# Reviewing a minibinder against a Bifidobacteriaceae antitoxin domain

The binder covers a mostly helical surface where exposed hydrophobic side chains lie among charged, largely acidic ones. This surface belongs to the antitoxin component domain protein of a Bifidobacteriaceae toxin-antitoxin system.

Target sequence: MSKSNKTNDMVHVAAIRKYLRTAEKFITNVNFDEFTQDEEKQYAVAHAIEQAGENVKKLSTSFRKNVNNVEWREIAGMRDCIVHNYEGIDLEILYFSVKQDSKKVIEILTEYIDKNKEFYNDDLVDFTRVNKPID

Starting minibinder, 94 residues: SPDLSDDEKEVWEGVLARYLLAVLRVYGETNPERFIRAVERARGYVEKYRLDSEALLAALRGRLDAEDRAIIERLANAADVSDDDRAFLRRALE

The binder's first helix runs from target R73 across M78, C81 and I93 to F96 and Q100. Its second helix reaches target E92 and the loop residues H84 and D90.

All structures and binding changes here are computed predictions, not measurements. Each variant is built on, and compared with, the best design so far, called the reference.

## V26D

Binder V26, in helix 1, rests against target F96. Computationally, the binder carrying V26D compares favorably with the reference. The aspartate forms a salt bridge with target K99, and this charge pairing probably explains the gain. V26D is carried forward.

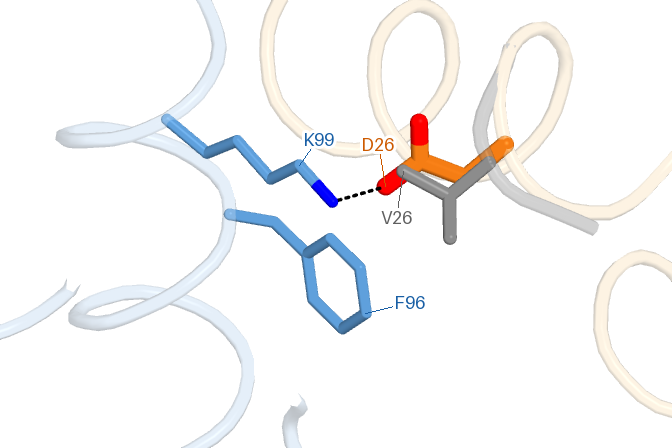
V26D beside target F96 and K99, with the old side chain gray, the new one orange and target residues blue. Here and below, any dashes link polar atoms that lie close in one sampled model; the discussion ignores those that don't recur across predictions.

## E10D+V11Q

In helix 1, binder E10 pairs with target R73, while V11 lies against target R73 and G77. One would expect this variant to bind far more weakly than the reference. D10 keeps the salt bridge, but Q11 touches only G77. Glutamine may suit this close approach poorly, though neither replacement is isolated.

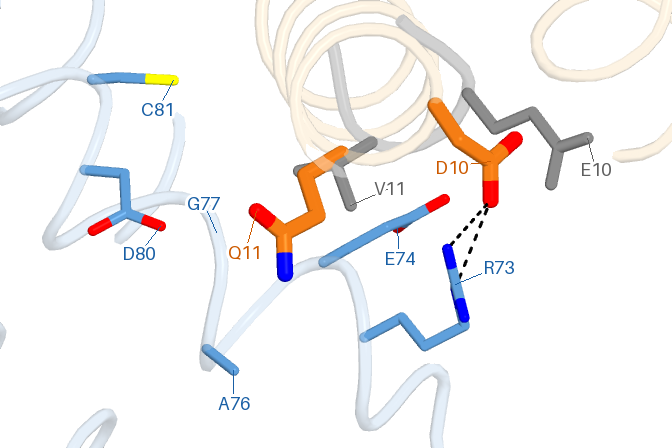
E10D+V11Q with target residues including R73 and G77.

## V15M

Binder V15, in helix 1, sits against target E74, M78 and C81. The predicted verdict on V15M is reduced binding. Methionine gives up E74 and reaches target I82 and I93, while binder W12 loses target H84. The longer side chain may unsettle its neighbors' fit.

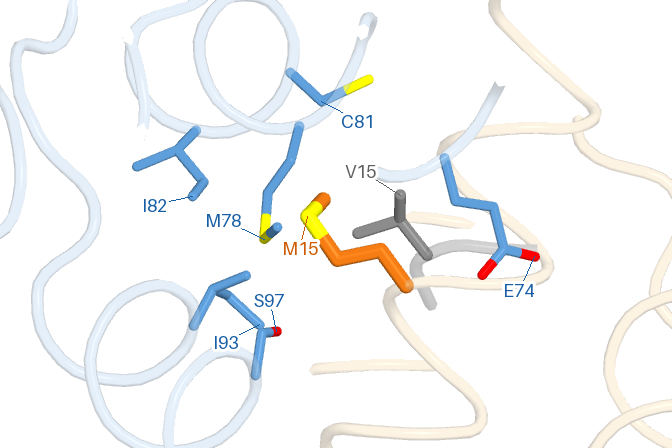
V15M among target E74, M78, C81, I82 and I93.

## Y45D+Y49F

In helix 2, binder Y45 lies against target H84 and I93 and hydrogen-bonds to D90, while binder Y49 hydrogen-bonds to H84. In the computation, this variant binds far less well than the reference. The original contacts give way to a hydrogen bond from D45 to target Y86 and packing of F49 against target N85. Losing a ring and placing an acid near D90 may both hurt, as may removing the Y49 hydroxyl.

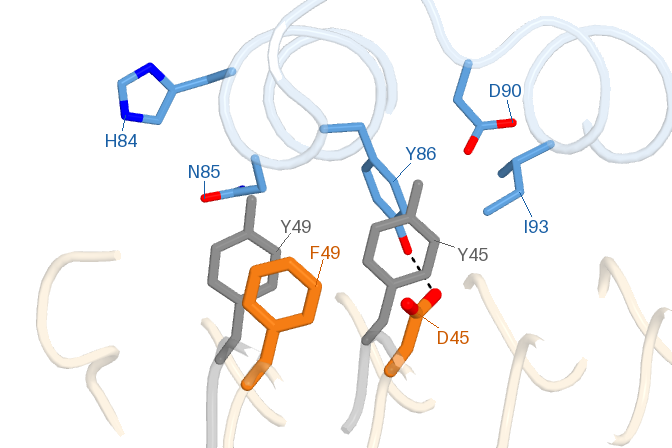
Y45D+Y49F with target H84, N85, Y86, D90 and I93.

## Y27H+Y45N

Binder Y27, in helix 1, leans on target F96, and binder Y45 spans target H84, D90 and I93. The variant is expected to bind much more weakly than the reference. It has no reliable placement on the target, so its contacts cannot be read. Smaller polar side chains plausibly weaken two aromatic contacts at once.

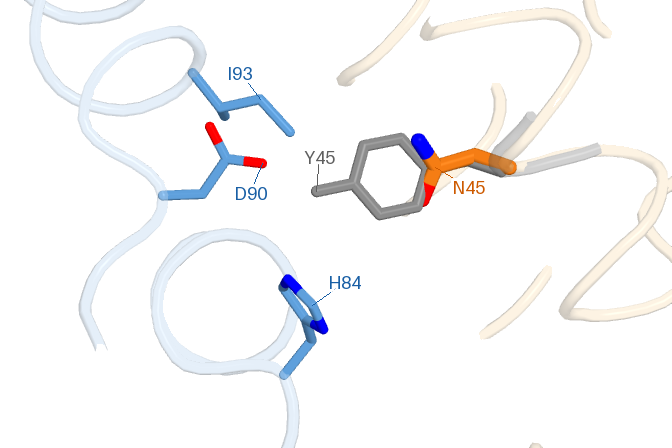
Y45N, laid onto the earlier design's pose, with target H84, D90 and I93.

## E10D+R41N

Binder E10 pairs with target R73, while binder R41, in helix 2, forms a salt bridge with target D90 and lies along E92. The computed verdict is reduced binding. Both shorter side chains only graze their former partners, suggesting that lost reach and charge pairing are responsible, in unknown shares.

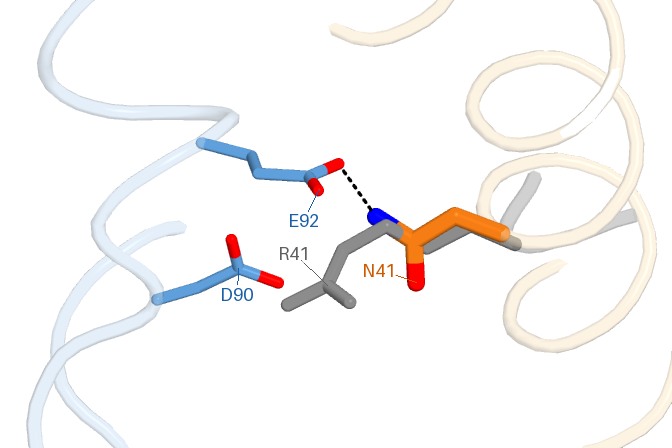
R41N beside target D90 and E92.

## W12L

Binder W12, in helix 1, covers target C81, H84 and I93. Computationally, the binder carrying W12L falls far below the reference. Leucine retains only C81. Hydrophobicity alone appears insufficient here, since leucine lacks the breadth of the indole ring.

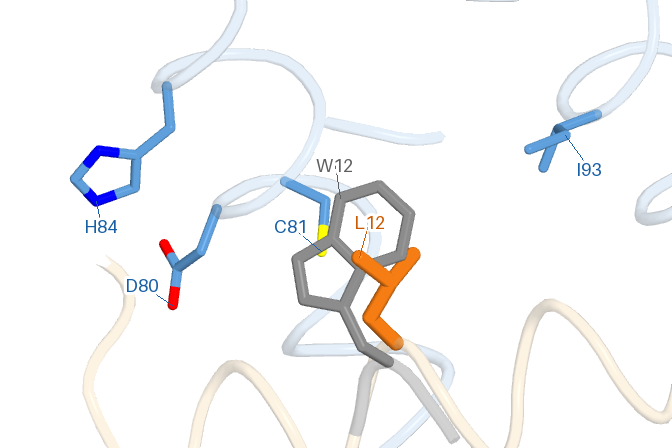
W12L with target D80, C81, H84 and I93.

## R34V

In the reference, binder R34 of helix 2 pairs with target E92 and touches F96. One would expect the R34V variant to bind about as tightly. Valine makes no lasting target contact, but binder R41 gains a salt bridge with E92, which may compensate. The reference stays unchanged.

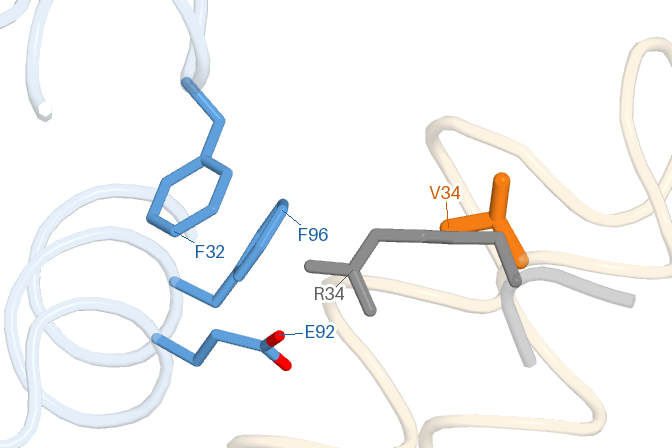
R34V with target F32, E92 and F96.

## V23A+A38R

Binder V23, in helix 1, touches target F96, whereas A38, in helix 2, has no stable partner on the target. The predicted verdict is improved binding. A23 still meets F96, and R38 both contacts that ring and pairs with target E92, while binder R34 shifts to target D33. The smaller alanine may leave room for the arginine, though their contributions cannot be separated. Both replacements join the reference.

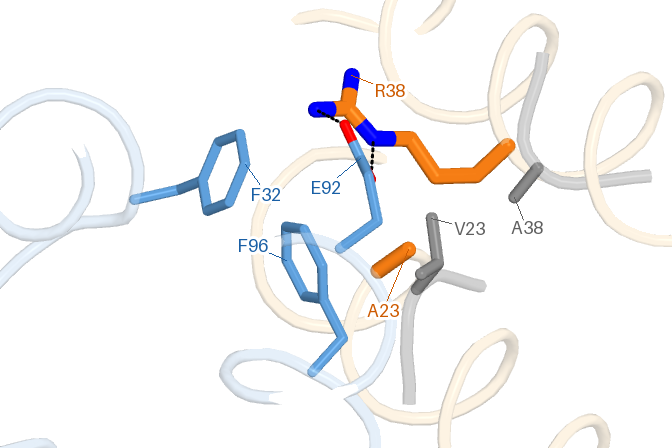
V23A+A38R with target F32, E92 and F96.

## V11Y+A22S

In helix 1, binder V11 meets target R73 and G77, and binder A22 meets target F96. As modelled, this variant binds far less well than the reference, and no dependable bound arrangement emerges. Tyrosine may be too bulky against the target helix at G77, although a polar serine beside F96 could also contribute.

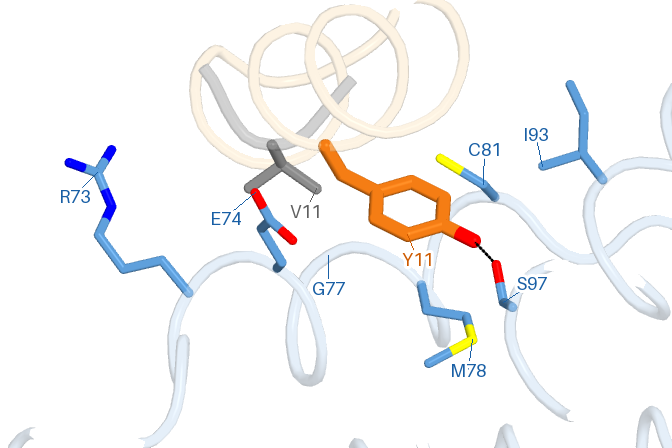
V11Y with target residues including R73, G77, M78 and C81.

## R41M+Y45R

Binder R41 and Y45 both engage target D90, and between them also touch target H84, E92 and I93. Much weaker binding is expected of this variant. Its position on the target is uncertain, but an arginine at binder position 45 apparently cannot stand in for the original salt bridge and aromatic ring.

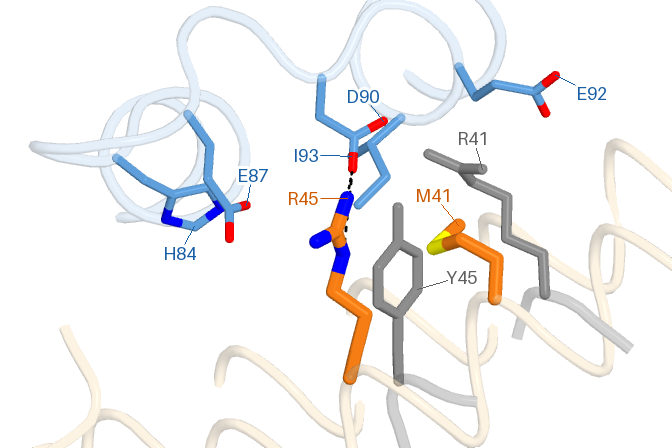
R41M+Y45R with target H84, E87, D90, E92 and I93.

## R34A+K48A

In helix 2, binder R34 now pairs with target D33, and binder K48 just brushes target H84. The computed verdict is essentially unchanged binding. Neither alanine holds a target contact, which suggests that both original side chains contribute little. The replacements are not kept.

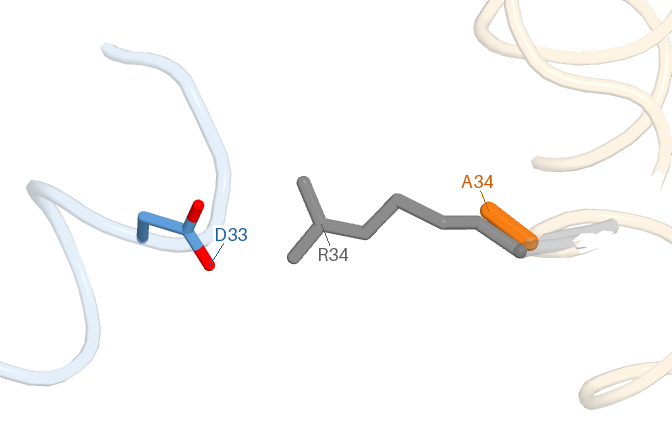
R34A beside target D33.

## L21D+Y45L

Binder L21, in helix 1, rests on target Q100, and binder Y45 contacts target H84, D90 and I93. Computationally, the binder carrying L21D+Y45L compares very unfavorably with the reference and cannot be placed with confidence. Leucine cannot hydrogen-bond to D90, and the aspartate may be repelled by target D101; either could matter.

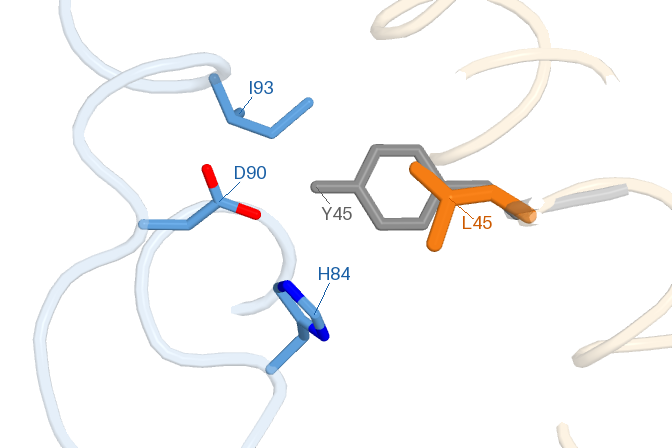
Y45L, laid onto the earlier design's pose, with target H84, D90 and I93.

## R41Q

Binder R41 bridges to target D90 and lies against E92. One would expect the R41Q variant to bind far more weakly than the reference. No trustworthy complex results. This lone replacement suggests that the acidic patch needs a long, positive side chain, though the contacts do not explain why E10D+R41N suffers less.

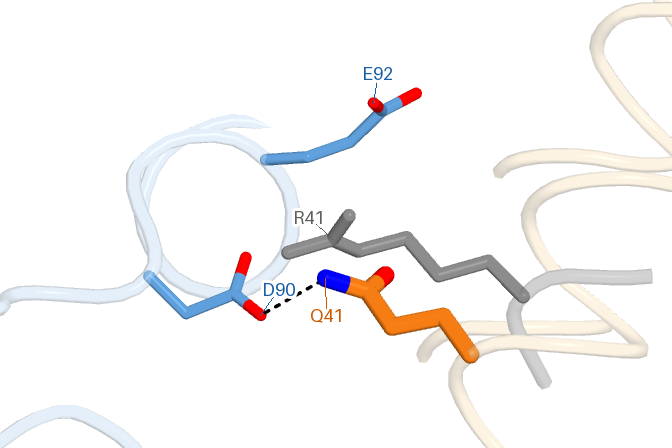
R41Q beside target D90 and E92.

## V15I+R41G

Binder V15 touches target M78 and C81 and has a backbone hydrogen bond with target S97; binder R41 pairs with target D90. The predicted verdict is greatly reduced binding, with no well-defined docking. Losing the arginine could suffice to explain this, so the effect of isoleucine remains unknown.

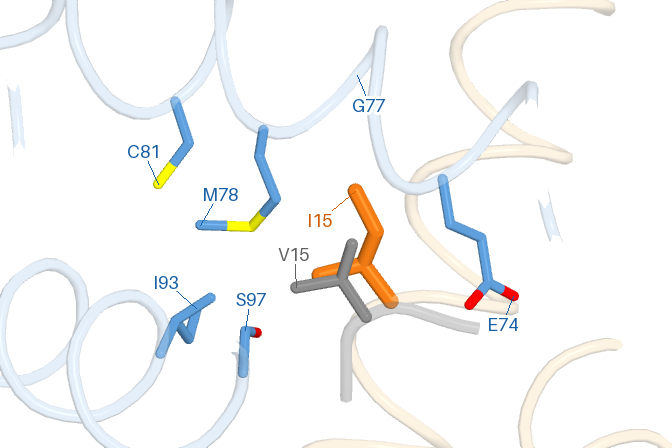
V15I with target residues including M78, C81 and S97.

## A22G+K48I

Binder A22 sits against target F96, and binder K48 has only a glancing contact with target H84. In the computation, this variant binds better than the reference. G22 merely skims target F96 and Q100, and I48 makes no persistent target contact. Binder V15 also loses its hydrogen bond to target S97, and binder R38 its contact with F96. The contacts do not explain the gain. Both replacements are carried forward.

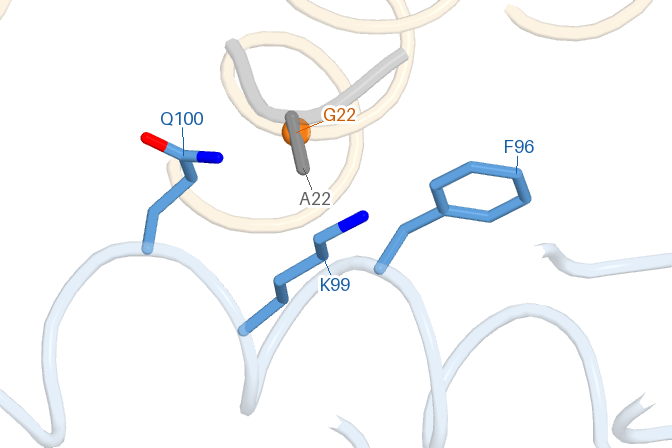
A22G with target F96, K99 and Q100.

## A23I+R41Q

Binder A23 touches target F96, and binder R41 engages target D90 and E92. This variant is expected to bind much more weakly than the reference, and its bound position is unresolved. R41Q alone causes a large predicted loss, so there is no clear evidence against A23I.

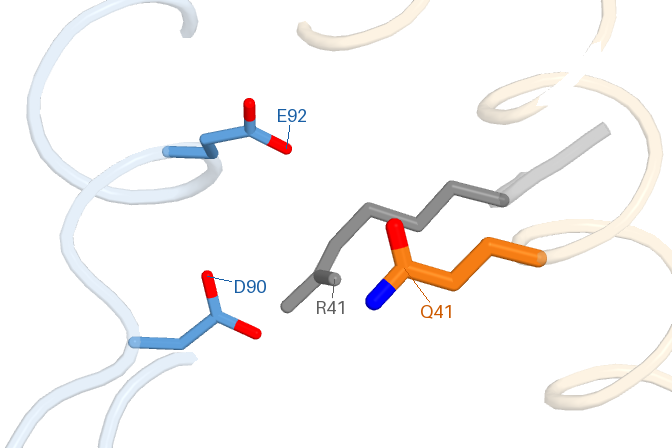
R41Q with target D90 and E92.

## What this target wants from a binder

The best design carries A22G+V23A+V26D+A38R+K48I. Its interface is modelled with confidence, and it is predicted to bind far better than the starting design.

Final sequence: SPDLSDDEKEVWEGVLARYLLGALRDYGETNPERFIRRVERARGYVEIYRLDSEALLAALRGRLDAEDRAIIERLANAADVSDDDRAFLRRALE

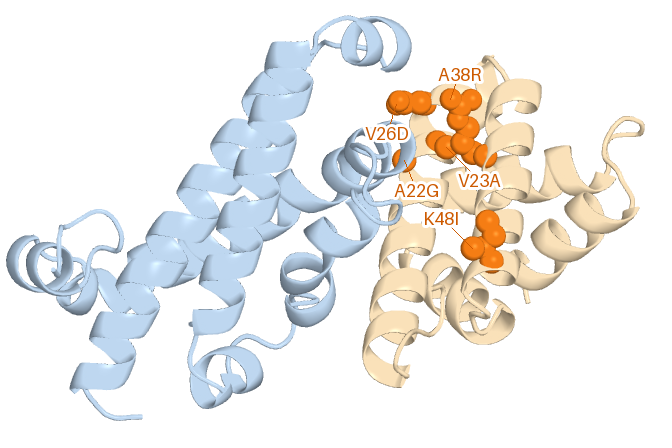
The final complex, with the target pale blue, the binder pale orange and side chains that differ from the start as orange spheres.

The predictions favor a closely fitted hydrophobic center on helix 1: a broad aromatic, W12, over target C81 and H84, and a compact V15 against target M78 and C81. Leucine at 12 and methionine at 15 are each disfavored. A small side chain also seems preferred at binder position 11, facing target G77, although that evidence comes from paired replacements.

On helix 2, they favor keeping R41 and Y45 around target D90, the arginine for reach and charge, the tyrosine for its ring and hydroxyl. Every variant altering either loses predicted binding, though only R41 is replaced alone.

Around target F96, the favored design combines small residues at binder positions 22 and 23 with complementary charges: binder D26 for target K99 and binder R38 for target E92. Binder R34 appears dispensable, and position 48 does not seem to need lysine. Binder R18, paired with target E74 and D101, and binder Y19, against target E92, I93 and F96, look central in the modelled complex but remain untested.